# Nanobody variants against a DUF5776 domain-containing protein from Levilactobacillus brevis

Target sequence: MYRDVQFTKQNRRHWYQRQPQTKRPQFVVTGYARTKAGTLRYQIHDVNHHSATDGQRGYITANSKFVMPTYYQTAPKRIKVISPHGVNAYRQINLTQKKRHYRVGTTITVKAIKSYHLTTRLVLSNGTYVTANKILVAKK

Starting nanobody, numbered sequentially like the target: QVQLQESGGGLVQAGGSLRLSCAASGNLFSLFEVGWYRQAPGKEREFVAAIYNNGRAYYADSVKGRFTISRDNAKNTVYLQMNSLKPEDTAVYYCASGDPQYWGQGTQVTVSS

All structures and outcomes described here come from computational prediction, and none has been measured.

## F29L/F32L/Y52Q

F29L/F32L/Y52Q is predicted to destabilize the complex relative to the starting nanobody. The mutations remove aromatic rings from CDR1 and CDR2. Neither sequence can be placed reliably on the target, so no contacts explain the difference. The starting nanobody remains the running best.

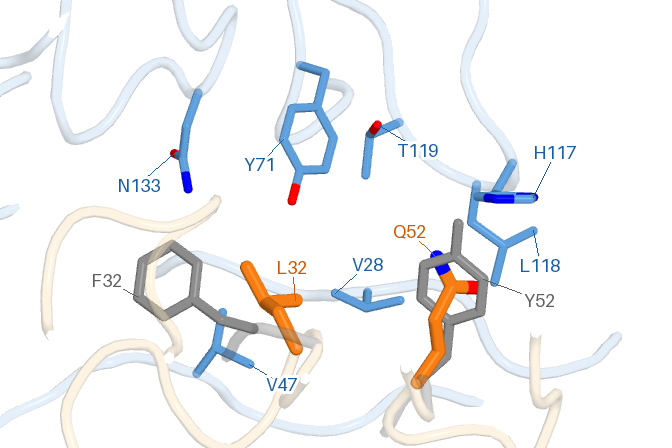
Y52Q and F32L with target V28, Y71, H117 and L118; old side chains are gray, new ones orange and target residues blue. The close-ups each come from a single predicted structure, whose polar contacts are dashed; the discussion ignores those that don't recur across predictions.

## N53M/D99Y/Q101V

With N53M/D99Y/Q101V, the modelled interface deteriorates. Polar side chains in CDR2 and CDR3 give way to more hydrophobic ones, but the binding orientation stays uncertain and the cause cannot be traced. The mutations are dropped.

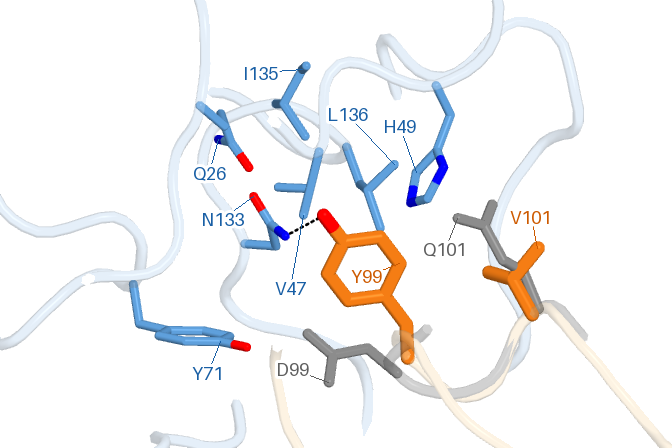
D99Y and Q101V with target Y71, N133, I135 and L136.

## S30N/P100K

S30N/P100K is predicted to stabilize the complex greatly, and a well-defined pose appears. In CDR3, K100 hydrogen-bonds to the backbone of target N94 and rests against L95, although its positive charge lies near target R121. In CDR1, N30 only grazes target I135. Replacing proline may free CDR3 to fit the target loop, but the two mutations are not tested separately. This variant becomes the running best.

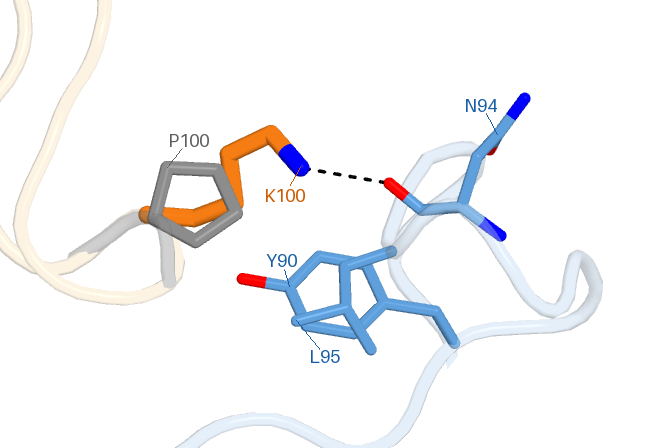
P100K with target Y90, N94 and L95.

## E33K/K100N

The modelled interface deteriorates with E33K/K100N. N100 removes the charge near target R121 and hydrogen-bonds to the backbone of both N94 and L95. However, binder position 33, which had no persistent contact as glutamate, now brings a lysine close to that same arginine, a plausible source of repulsion. Binder Q101 also leaves target L136, while Y58 and Y102 gain packing on target L118 and H85, respectively. The pair is not kept.

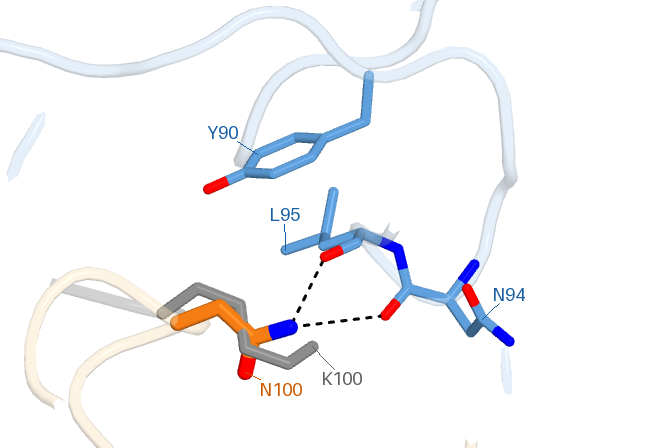
K100N with target Y90, N94 and L95.

## Y58F/K100N/Q101L

Y58F/K100N/Q101L is predicted to stabilize the complex. The pose shifts, and F58 in CDR2 covers target H117 and L118, where tyrosine reached only H117. N100 again bonds to the backbone of target N94 and L95, this time without a lysine at binder position 33. L101 gives up glutamine's hydrogen bonds to target S83 and the G86 backbone but keeps its packing on L136, a natural partner for leucine. Framework Y37 gains a hydrogen bond to the target N94 backbone.

The gain may combine better nonpolar packing with relief of charge repulsion, though no single mutation can be credited. All three enter the running best.

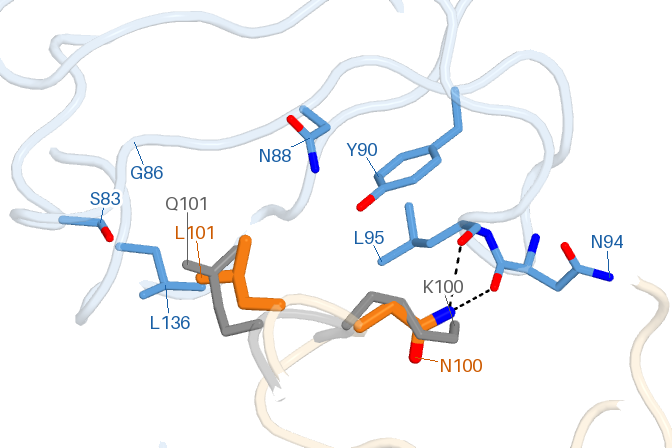
Q101L and K100N with target S83, G86, N94, L95 and L136.

## L28W/Y52K/D99N

L28W/Y52K/D99N is predicted to destabilize the complex severely, leaving no reliable pose. In the running best, binder L28 has no lasting contact, Y52 lies against target H117, L118 and T119, and D99 hydrogen-bonds to target Y71, T131 and N133. Lysine lacks the flat face of tyrosine, and asparagine trades a charged oxygen for a hydrogen-bond donor. Either change could be responsible, and the variant is discarded.

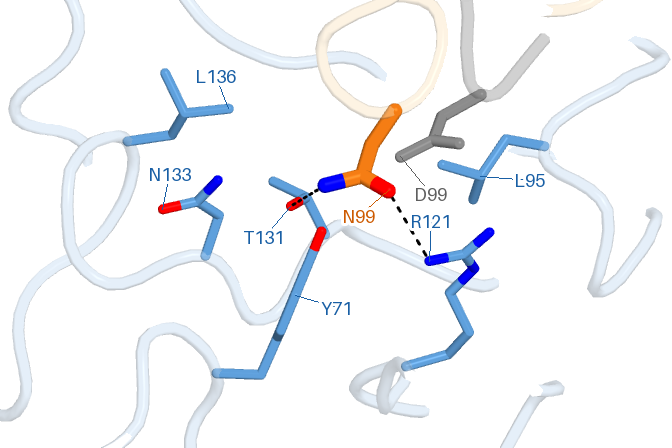
D99N with target Y71, R121, T131 and N133.

## F58R/G98N/D99L

For F58R/G98N/D99L, the modelled interface deteriorates sharply and the orientation becomes uncertain. Arginine puts a charge where F58 packed against target H117 and L118. Leucine cannot form the side-chain hydrogen bonds of D99, and asparagine adds bulk where G98 just brushed target L136. With CDR2 and CDR3 altered together, the loss cannot be apportioned. The running best is unchanged.

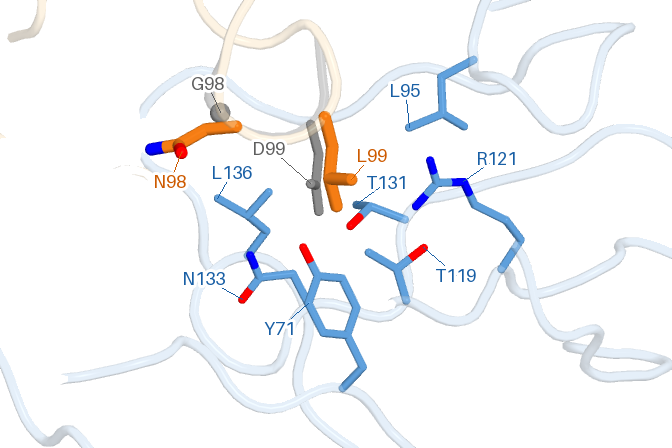
D99L and G98N with target Y71, T131, N133 and L136.

## L31Y/R56D/D99T

A large destabilization is predicted for L31Y/R56D/D99T, which has no dependable pose. Binder L31 made no consistent contact, whereas R56 lay against target L118. Aspartate reverses that residue's charge and removes its long aliphatic stem. The shorter, neutral T99 may also be unable to reproduce the bonds to target Y71, T131 and N133. None of the mutations is retained.

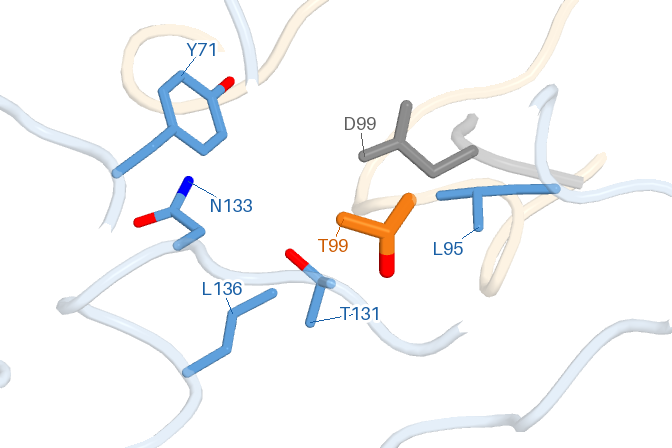
D99T with target Y71, T131 and N133.

## L28A/L31N/F32L

L28A/L31N/F32L leaves the predicted stability essentially unchanged. Binder position 28 stays out of contact, and N31 makes only glancing contact with target H49. As the pose shifts, position 32 moves from target M68 and P69 to V28, V47, T70 and Y71. This part of CDR1 appears able to settle in more than one way. The running best stays as it is.

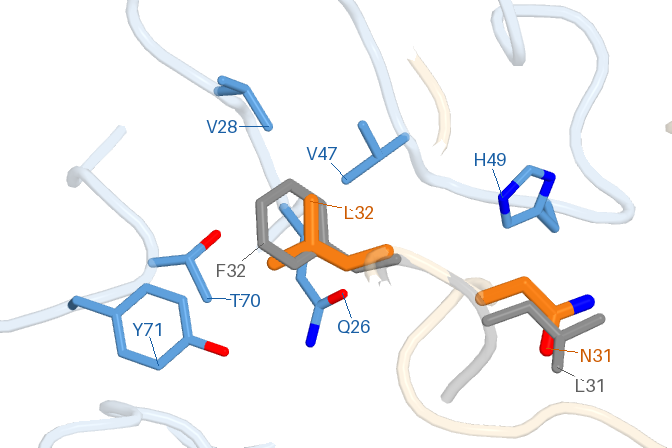
F32L and L31N with target V28, V47, H49, T70 and Y71.

## R56K/F58V/Y102D

R56K/F58V/Y102D makes the modelled interface deteriorate markedly, and the defined pose is lost. Lysine preserves the charge of R56, which packed on target L118, but valine offers H117 and L118 much less surface than F58 did. In CDR3, aspartate replaces a tyrosine that lightly touched target H85. The missing ring at position 58 is a plausible cause, though it is not isolated. The variant is set aside.

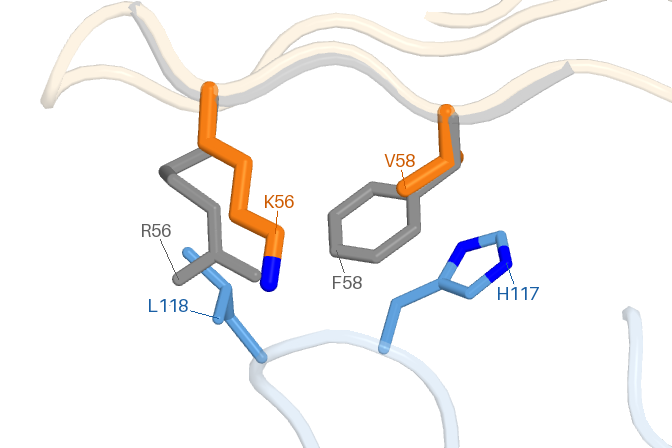
F58V and R56K with target H117 and L118.

## F29Y/Y52I/R56V

F29Y/Y52I/R56V is predicted to destabilize the complex strongly, with no trustworthy placement of the nanobody. Binder F29, which packed on target Y42 and I135, acquires a hydroxyl. Y52 and R56 become short, branched residues that may not reach across the target's H117–T119 segment. Hydrophobicity alone seems insufficient there, and the mutations are not carried forward.

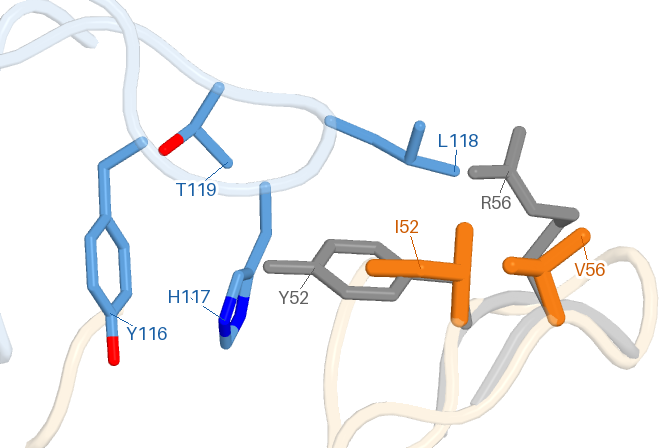
Y52I and R56V with target H117, L118 and T119.

## F29W/R56Y

The modelled interface deteriorates on introducing F29W/R56Y. W29 keeps target I135 and exchanges Y42 for L136, while Y56 adds packing and a hydrogen bond at target H117. The pose shifts, however: binder F58 trades target L118 for Y116, framework F47 leaves H117, and Y37 loses its bond to the N94 backbone. The larger rings may win local contacts at the expense of the overall fit. Neither is adopted.

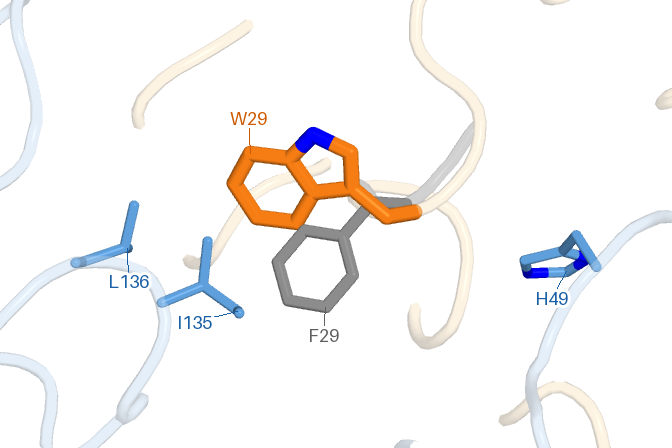
F29W with target H49, I135 and L136.

## N54S/F58E

N54S/F58E is predicted to destabilize the complex substantially. E58 hydrogen-bonds to target H117 but no longer covers L118, and binder position 54 swaps a faint contact with L118 for faint ones with V28 and V47. In the shifted pose, binder N53 bonds to target Q26 and H49, and binder N73 rests on H49. Meanwhile, binder Y37, F47 and Y52 lose target N94, H117 and T119, respectively. The new polar contacts apparently cannot make up for these losses, and the running best stands.

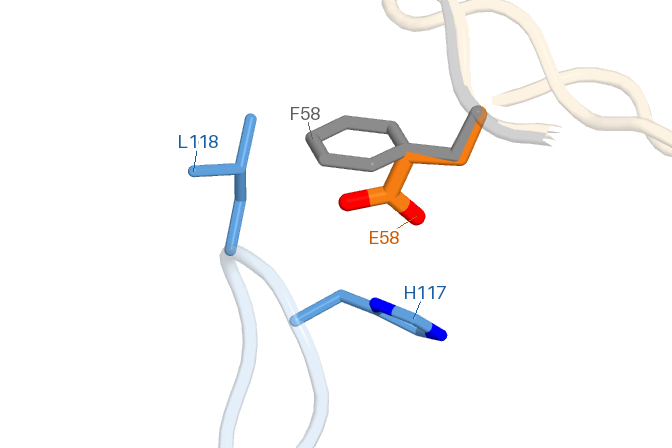
F58E with target H117 and L118.

## F29D/D99Y

With F29D/D99Y, the modelled interface deteriorates greatly. D29 abandons the nonpolar packing on target Y42 and I135 and merely skims L40 and A62–S64. Y99 still bonds to target Y71 and N133, but not to T131. It also reaches target L136, which binder L101 loses as the pose shifts. A charge at a hydrophobic site and crowding within CDR3 could both contribute. The pair is dropped.

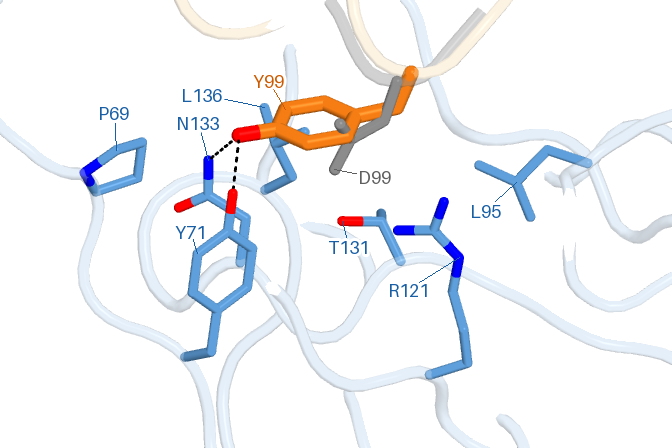
D99Y with target Y71, T131, N133 and L136.

## N53E/F58T

N53E/F58T is predicted to destabilize the complex. Binder N53 rested on target S64, whereas E53 finds no stable partner. T58 retains target H117 but not L118. The pose shifts, and binder Y37, F47 and Y52 lose the same contacts as with N54S/F58E, suggesting that a ring at position 58 helps seat its neighbours. These mutations are not kept.

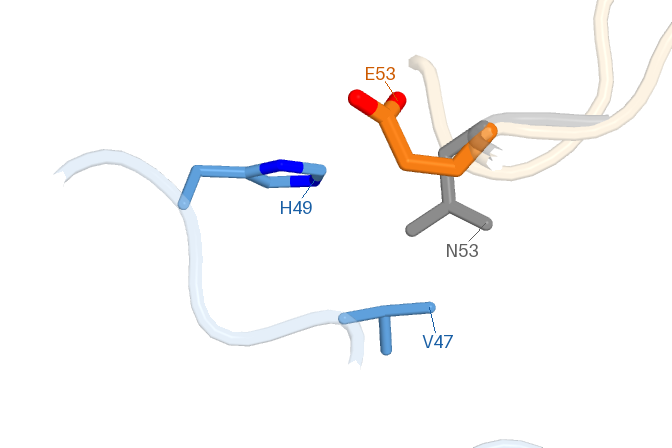
N53E with target V47 and H49.

## G26Q/N27F

The modelled interface improves with G26Q/N27F. Binder position 26 has no sustained target contact before or after. N27 packed on target L40, while F27 only brushes I135 in a shifted pose. These contacts do not explain the gain, which might instead reflect a change in CDR1 conformation. The variant becomes the running best.

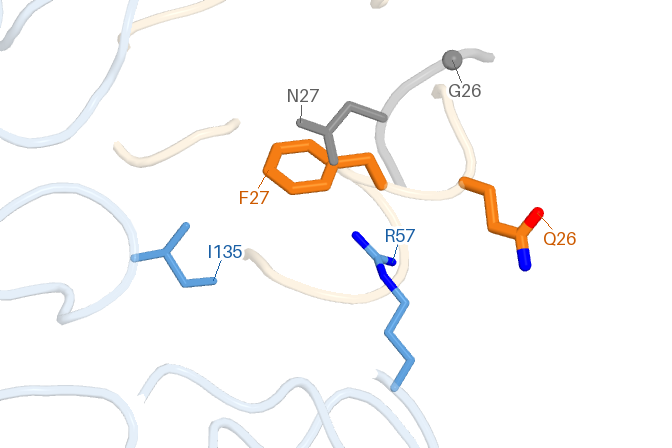
N27F and G26Q with target R57 and I135.

## The resulting design

The overall best design carries G26Q/N27F/S30N/Y58F/P100N/Q101L. It has a confidently modelled interface and is predicted to form a far more stable complex than the starting nanobody.

Final sequence: QVQLQESGGGLVQAGGSLRLSCAASQFLFNLFEVGWYRQAPGKEREFVAAIYNNGRAFYADSVKGRFTISRDNAKNTVYLQMNSLKPEDTAVYYCASGDNLYWGQGTQVTVSS

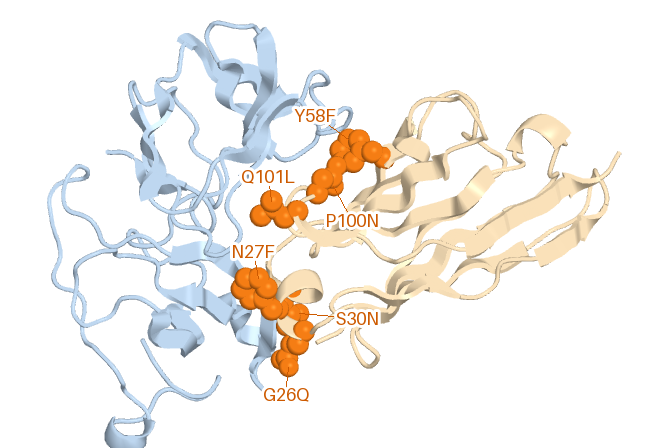
The whole final complex, with the target pale blue, the binder pale orange and side chains that differ from the start as orange spheres.

## What the predictions favor

Every variant combines mutations, so preferences at single positions are inferences.

In CDR3, the predictions favor a small hydrogen-bond acceptor at position 99, where aspartate bonds to target Y71 and T131. Every variant replacing it fares worse. A neutral, polar N100 suits the backbone of target N94 and L95, and its own backbone bonds to Y90. A nonpolar L101 fits against target V87 and L136, with the ring of Y102 on H85.

Target H117–T119 appears to want broad aromatic surfaces, supplied by binder Y52, F58 and framework F47, while the long side chain of R56 lies on L118. Framework Y37 bonds to the target N94 backbone and packs on T96, and E44 rests against Q97. CDR1 is more adaptable, but in the final model its hydrophobic L31 and F32 cover target I135, with F32 also reaching N133 and L136.

The predictions argue against losing the rings at binder positions 52 and 58, placing a charge at position 29, or adding positive charge near target R121. They also disfavor new local contacts that come at the cost of those made by framework Y37 and F47.